Engineer: The target is a bacterial serine protease, and the site is a patch of strands, helices and an aromatic loop.

The target sequence is MVFYIDDLYRVVCNIRIPIASNEEIGTAIFVIKGNMAYIITAAHVVKNLNAAAYVIISDNNGNPLRVPLSTLLQGANFENHPEADLAKARININYFNKHLLENRFFPFEQINTSTNLISKDTLLTTVGFPLGLGTAGLKFSPLTYRTHVSAAAITLNRFDIKDRAVPNNFVILESPSIGGYSGGPVFDLGYKVDGLLTQNTGRTILHGIVHGTLSDPTGGKLAAITPLNYLNGWLN

The starting minibinder, 80 residues long, is MSEVQRKFLEVVEKYNGKKNVDADEFAEDLRKISPDALPHYKDGVLYMADLRTGKLKPVVELDIIDEDGRLYIFIIKKLV

Here is the predicted structure of the unmutated complex.
């Protein structure tokens, strides 16, 4: 199935976690595997989750809608992946909320869970809420960012939730990321636009979840994404 | 009692003690209370959230009954 960009606006959300006088901000994606609905993000985005946490989603009219996470989740917390910078929570779909949750889940069968390397020639699109942008005003408008793979597989140390340095595999993108994309999806859309024409090249594939930015003092930046072979054996 | 909670209870009272309550009609009345106040329903209990704290408060115990492909609501008891 091809997801056009407006369809992808329904499968993403902006996560906001109020902490003291600030908010921690990230992106998440809704995923369905069989009858099991999930919200997936980076573990570090939800590290300081509290009961006041909420998401901003697109309502059925394309307007921003603030929703307390407690009303969406089956449980109280996200479950962290044992190895990767990923977290999941089960979504409570019920008769009373299904009208808002229809067409909001990306299908698991369109996630790249293989260990095959992504070609450097593949055009990738990130979708998210850098700096919390795209959720204010009249229309829900996630920001998109187009790039290619710079390195298909690099092992880097990351700090886990206990501040331990652990090795993880990453895909490195050519172009930078911005704070707030963390936890958000990276797609091959499976189509291209050439002037007024839209041409399908395949189906939409989810390749990864944004981990963060690699940067240097001169302002050079690269995005690191978590490949989704880490989902194998973890989404049950 | 918050205004959202009061409006929830008004919807519950509208249908309390009635037979053959259409589930779509009940759900539509809940949606009209606030676009921001999505109900949580788990194990036969309908909850509402405090929008500032996210704390779930149980409001009503109800069944959803399927009768020949049509869904009905039966209110068992109020919890507030």
């Amino acid at each position: 199935m091809v997801f056009y960009i407006d369809d992808l606006y329904r499968v993403v959300c902006n996560i906001r976690i109020p902490i003291a006088s600030n908010e921690e901000i990230g992106t998440a994606i809704f995923v369905i595997k069989g009858n099991m609905a999930y919200i997936i993000t980076a573990a570090h985005v939800v590290k300081n989750l509290n009961a006041a946490a909420y998401v901003i989603i697109s309502d059925n009219n394309g307007n921003p809608l603030r929703v307390p996470l407690s009303t969406l989740l089956q449980g109280a917390n996200f479950e962290n992946h044992p190895e990767a910078d990923l977290a999941k929570a089960r979504i409570n779909i019920n008769y009373f909320n299904k009208h808002l949750l229809e067409n909001r889940f990306f299908p698991f069968e369109q996630i790249n869970t293989s260990t095959n390397l992504i070609s450097k020639d593949t055009l990738l699109t990130t979708v998210g809420f850098p700096l919390g942008l795209g959720t204010a005003g009249l229309k829900f408008s996630p920001l998109t960012y187009r790039t290619h793979v710079s390195a298909a597989a690099i092992t880097l140390n990351r700090f886990d939730i206990k501040d331990r340095a652990v090795p993880n595999n990453f895909v490195i993108l050519e172009s930078p990321s911005i704070g707030g994309y963390s936890g958000g999806p990276v797609f091959d859309l499976g189509y291209k636009v050439d002037g007024l024409l839209t041409q399908n090249t395949g189906r939409t594939i989810l390749h990864g979840i944004v981990h963060g930015t690699l940067s240097d003092p001169t302002g050079g930046k690269l995005a690191a994404i978590t490949p989704l072979n880490y989902l194998n054996g973890w989404l049950n | 009692m918050s205004e959202v909670q009061r409006k929830f209870l008004e919807v519950v009272e509208k249908y309390n003690g009635k037979k053959n309550v259409d589930a779509d009609e009940f759900a539509e009345d809940l949606r009209k209370i606030s676009p921001d106040a999505l109900p949580h329903y788990k194990d036969g209990v309908l909850y509402m959230a405090d929008l500032r704290t996210g704390k779930l408060k149980p409001v009503v115990e109800l069944d959803i009954i399927d009768e020949d492909g049509r869904l009905y609501i039966f209110i068992i008891k109020k919890l507030v």

How do they meet?

Analyst: The binder's second helix and several strands gather around target Tyr95 and Phe96, while other contacts reach target Val67, Pro68 and Leu100. All structures and outcomes here come from computational prediction, not from experiment.

Engineer: What happens with p.Asp24Leu and p.Ala27Phe in that helix?

Analyst: The variant ranks far lower. Binder Asp24 hydrogen-bonds to target Tyr95, and Ala27 nestles against that ring and target Phe96. The variant cannot be placed reliably, but leucine gives up a polar side chain and phenylalanine may crowd the rings.

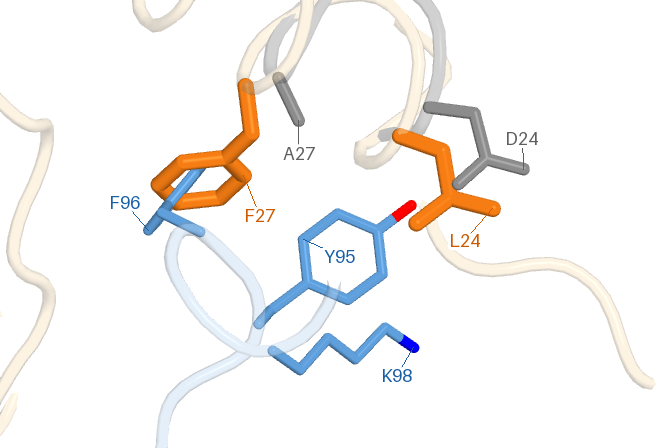
Changes p.Asp24Leu and p.Ala27Phe on the earlier pose near target Tyr95 and Phe96, with old side chains gray, new ones orange and target residues blue. The close-ups each come from a single predicted structure, whose polar contacts are dashed; the text counts only contacts that most of the models share.

Engineer: And p.Leu38Asn with p.Leu46Ile, in the second and third strands?

Analyst: That pair is predicted to diminish binding. Binder Leu38 rests on target Val67 and Leu100, and Leu46 on target Phe96. The new contacts are uncertain, though polar asparagine seems a poor match for greasy neighbours.

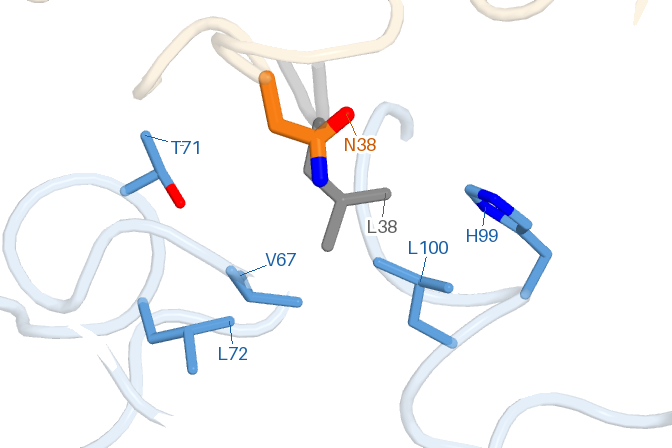
Change p.Leu38Asn near target Val67 and Leu100.

Engineer: What about p.Asp36Phe in a loop and p.Tyr41Glu in the second strand?

Analyst: Together they are predicted to boost binding greatly, and both enter the working design. Binder Phe36 settles against target Leu65, which aspartate only grazes, plausibly burying nonpolar surface. Glu41 merely brushes target Phe96, giving up tyrosine's packing and its backbone hydrogen bond to target Asn92.

The binder also shifts. Its Leu51 gains contact with target Leu65 and a backbone-to-backbone hydrogen bond with target Arg66, while its Asp24 stops hydrogen-bonding to target Tyr95. Neither change can be credited alone.

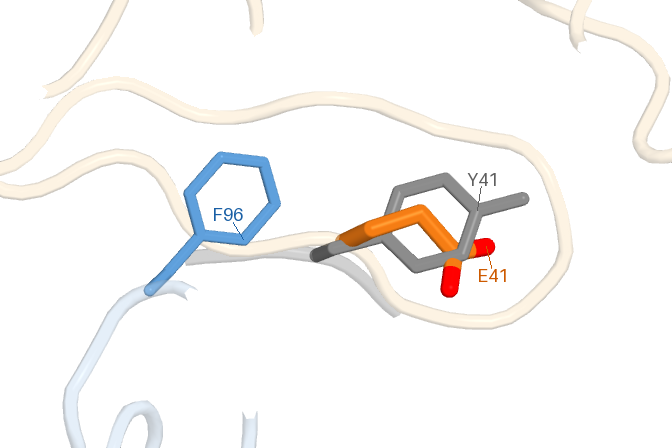
Change p.Tyr41Glu beside target Phe96, with the old binder overlaid on the new pose.

Engineer: From there, how do p.Asp24Asn and p.Arg31Glu fare?

Analyst: They rank far below the working design, with no dependable pose. Both helix positions only skim the target beforehand, so the contacts explain little. Reversing the charge at binder position 31 may matter.

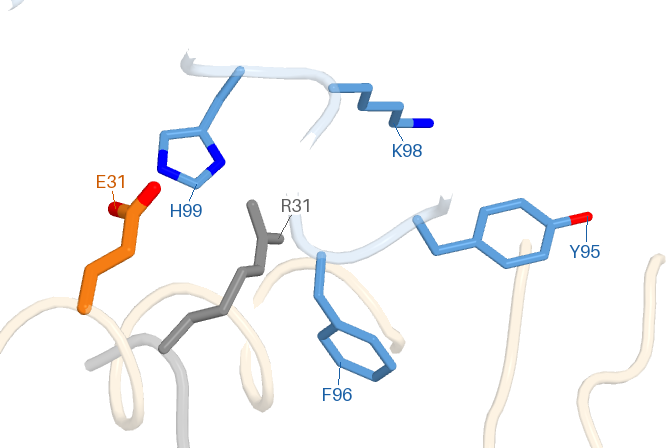
Change p.Arg31Glu near target Tyr95 and His99.

Engineer: Suppose the loop takes p.Leu51Trp, and the fourth strand p.Gly54Tyr and p.Leu56Trp?

Analyst: Predicted binding diminishes sharply. Binder Leu51 fits against target Leu65, Val67 and Leu100, Gly54 lies near target Arg66, and Leu56 meets target Pro68 and Thr71. The new arrangement is unresolved, but large rings may push the paired backbones apart.

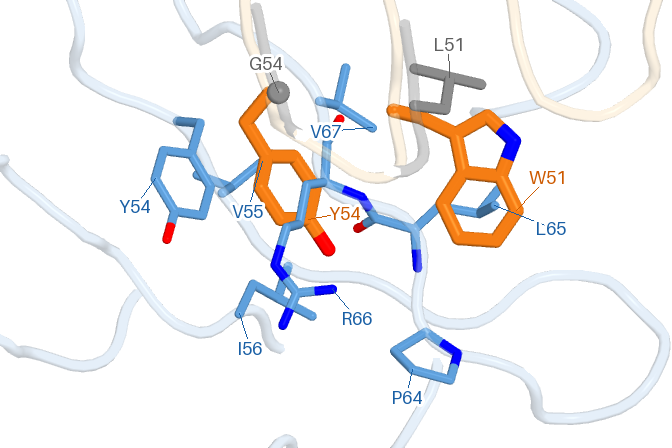
Changes p.Leu51Trp and p.Gly54Tyr on the earlier pose, near target Leu65, Arg66 and Val67.

Engineer: What of p.Leu46Asn, p.Leu51Ile and p.Lys55Arg?

Analyst: This trial ranks much lower and yields no trustworthy placement. Asparagine removes a nonpolar partner of target Phe96, and isoleucine branches right beside the backbone that bonds to target Arg66. Either could hurt. Binder Lys55 hardly reaches target Pro68.

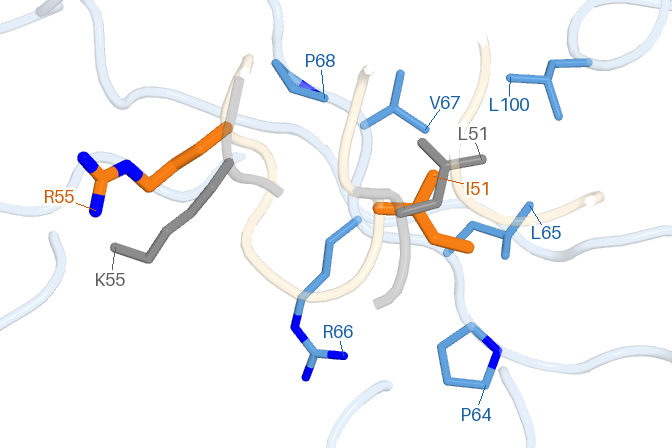
Changes p.Leu51Ile and p.Lys55Arg on the earlier pose, near target Arg66 and Pro68.

Engineer: And p.Arg31Phe, p.Leu51Phe and p.Gly54Ala?

Analyst: They are predicted to diminish binding greatly. Of these binder positions, only Leu51 is closely packed beforehand. A flat ring may fit target Leu65 and Val67 less well, though no reliable pose confirms that.

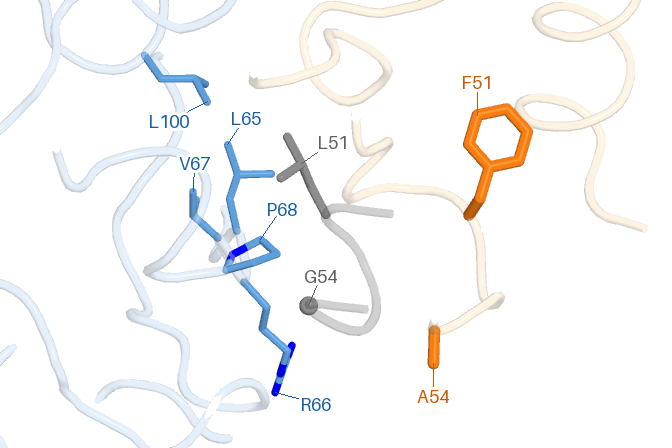
Changes p.Leu51Phe and p.Gly54Ala on the earlier pose, near target Leu65, Val67 and Pro68.

Engineer: How does p.Leu38Pro do alongside p.Gly54Ala?

Analyst: It ranks far lower. Binder Leu38 sits among target Thr71, Phe96, Asn97 and Leu100, whereas Pro38 meets target Leu65 in a shifted pose. Ala54 stays peripheral. Binder Glu41 gains backbone hydrogen bonds to target Asn92 and Asn94, but Leu51 loses its bond to target Arg66. Proline may distort the strand.

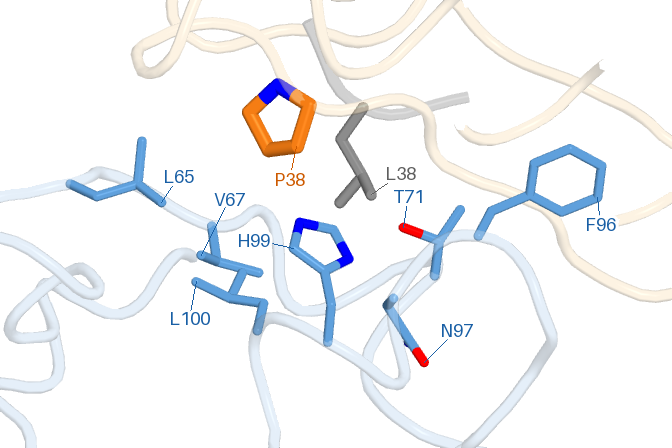
Change p.Leu38Pro near target Leu65, Phe96 and Leu100.

Engineer: What comes of p.Phe36Trp, p.Leu38Ile and p.Lys55Arg?

Analyst: Modelled binding diminishes steeply, and the pose is uncertain. Each change keeps its chemical class, which suggests that shape matters, perhaps where binder Phe36 meets target Leu65 or Leu38 meets target Leu100.

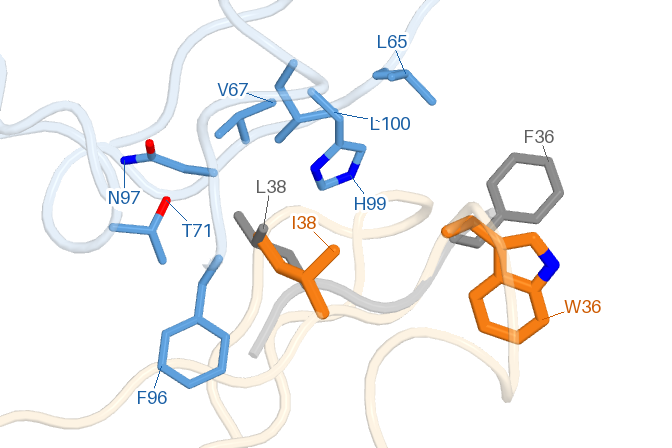
Changes p.Leu38Ile and p.Phe36Trp near target Leu65 and Leu100.

Engineer: And p.Arg31Leu, p.Pro39Met and p.Glu41Met?

Analyst: That variant ranks much lower. Binder Leu31 makes no lasting contact, and Met39 loses proline's hold on target Phe96. Met41 lies against that ring and bonds through its backbone to target Asn92, but the binder moves, and its Leu38 leaves target Thr71, Asn97 and Leu100. The gains apparently fail to repay the losses.

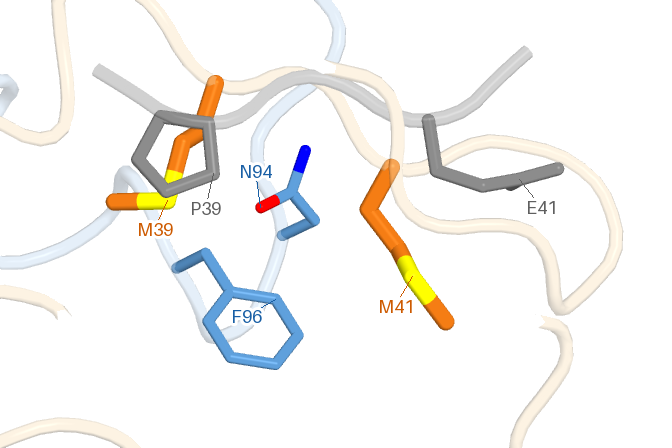
Changes p.Glu41Met and p.Pro39Met near target Asn94 and Phe96.

Engineer: What about p.Leu30Trp, p.Arg31Leu and p.Leu38Tyr?

Analyst: These are predicted to diminish binding substantially. Binder Trp30 still meets target Phe96, and Leu31 rests on target His99. However, Tyr38 lacks leucine's contact with target Phe96, and binder Ala27 loses that ring too. The added bulk may spoil the fit around it.

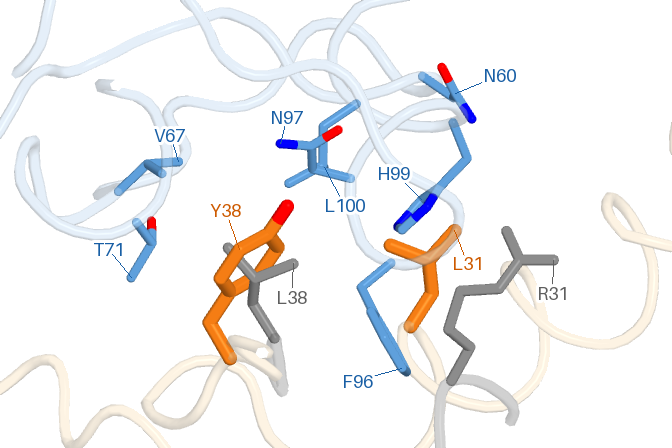
Changes p.Leu38Tyr and p.Arg31Leu near target Phe96, His99 and Leu100.

Engineer: How about p.Ala27Ser with p.Leu38Asn?

Analyst: The pair ranks far lower, without a credible pose. Both put polar groups where the binder covers target Phe96, and burying such groups without hydrogen-bond partners would be costly.

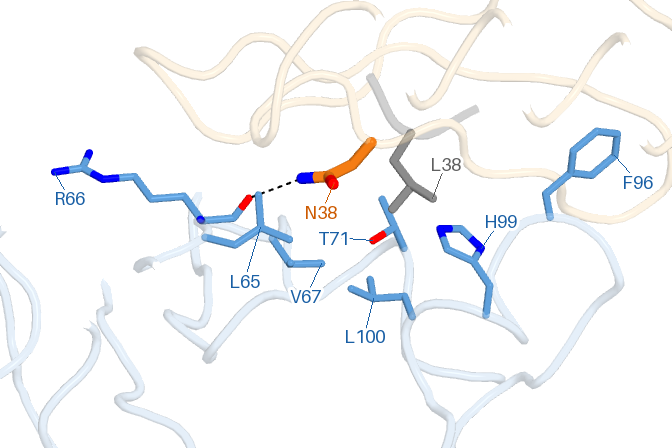
Change p.Leu38Asn near target Thr71, Phe96 and Leu100.

Engineer: And p.Leu30Glu with p.Leu56Met?

Analyst: Expected binding diminishes greatly. Binder Leu30 touches target Phe96, where a charge is probably unwelcome, and methionine is more flexible than the leucine against target Pro68. With the new contacts unknown, their effects stay entangled.

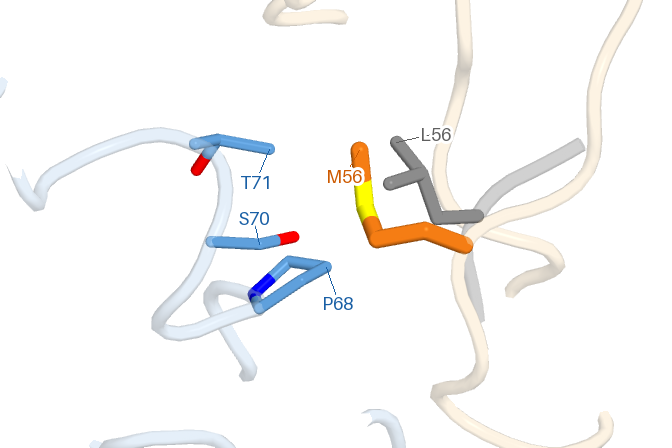
Change p.Leu56Met on the earlier pose, near target Pro68 and Thr71.

Engineer: What do p.Ile64Leu, p.Arg70Ile and p.Phe74Arg do in the fourth and fifth strands?

Analyst: They rank far higher, and all join the working design. None of these binder positions has a steady target contact beforehand, and afterwards only Leu64 brushes target Tyr95. The contacts do not explain the gain, although an effect on the binder's own fold is possible.

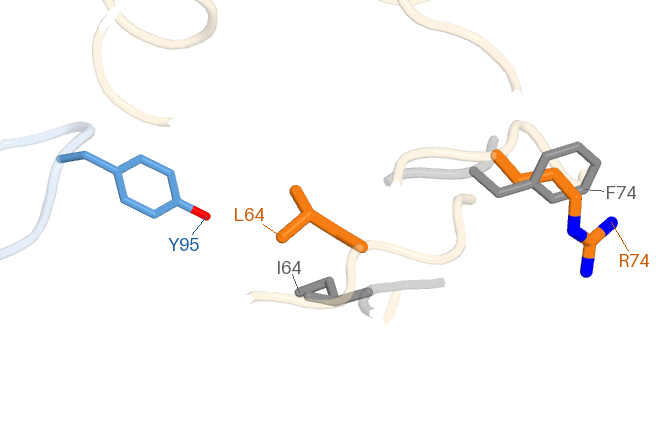
Changes p.Ile64Leu and p.Phe74Arg, shown with target Tyr95.

Engineer: And p.Leu46Tyr with p.Leu71Phe?

Analyst: They are predicted to diminish binding sharply relative to the new working design. Binder Leu46 supports target Phe96, and Leu71 supports target Tyr95. Larger rings may overfill those spaces, but the variant's placement is unreliable.

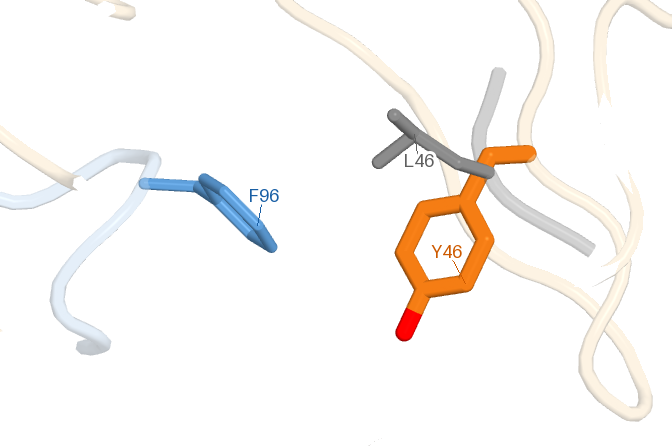
Change p.Leu46Tyr on the earlier pose, beside target Phe96.

Engineer: Which design is best overall?

Analyst: The one carrying p.Asp36Phe, p.Tyr41Glu, p.Ile64Leu, p.Arg70Ile and p.Phe74Arg. It ranks far higher than the start, and its interface is predicted with confidence.

Its sequence is MSEVQRKFLEVVEKYNGKKNVDADEFAEDLRKISPFALPHEKDGVLYMADLRTGKLKPVVELDLIDEDGILYIRIIKKLV

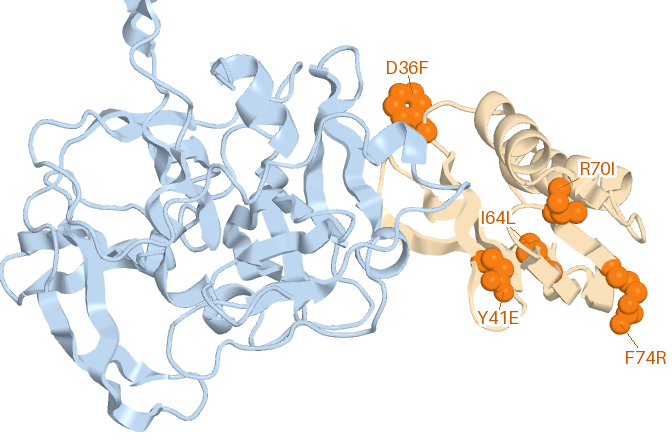
The final complex, with the target pale blue, the binder pale orange and side chains that differ from the start as orange spheres.

Engineer: So what does this target want from a binder?

Analyst: The predictions favor a close-fitting nonpolar cradle for target Tyr95 and Phe96, built from binder Ala23, Phe26, Ala27, Leu30, Pro39, Leu46 and Leu71. Beside it, they favor binder Leu38 against target Leu100, Phe36 against target Leu65, and Leu51 against target Leu65 and Val67, with its backbone bonded to target Arg66. At the polar rim of the final model, binder Asp24 forms a salt bridge with target Lys98, and Arg31 hydrogen-bonds to the backbone of target Tyr95.

They disfavor polar or bulkier replacements at binder positions 27, 30, 38 and 46, proline at 38, and rings at 51. Even variants with isoleucine at 38, 46 or 51 rank lower. Since every trial combines changes, these preferences for individual positions remain inferences.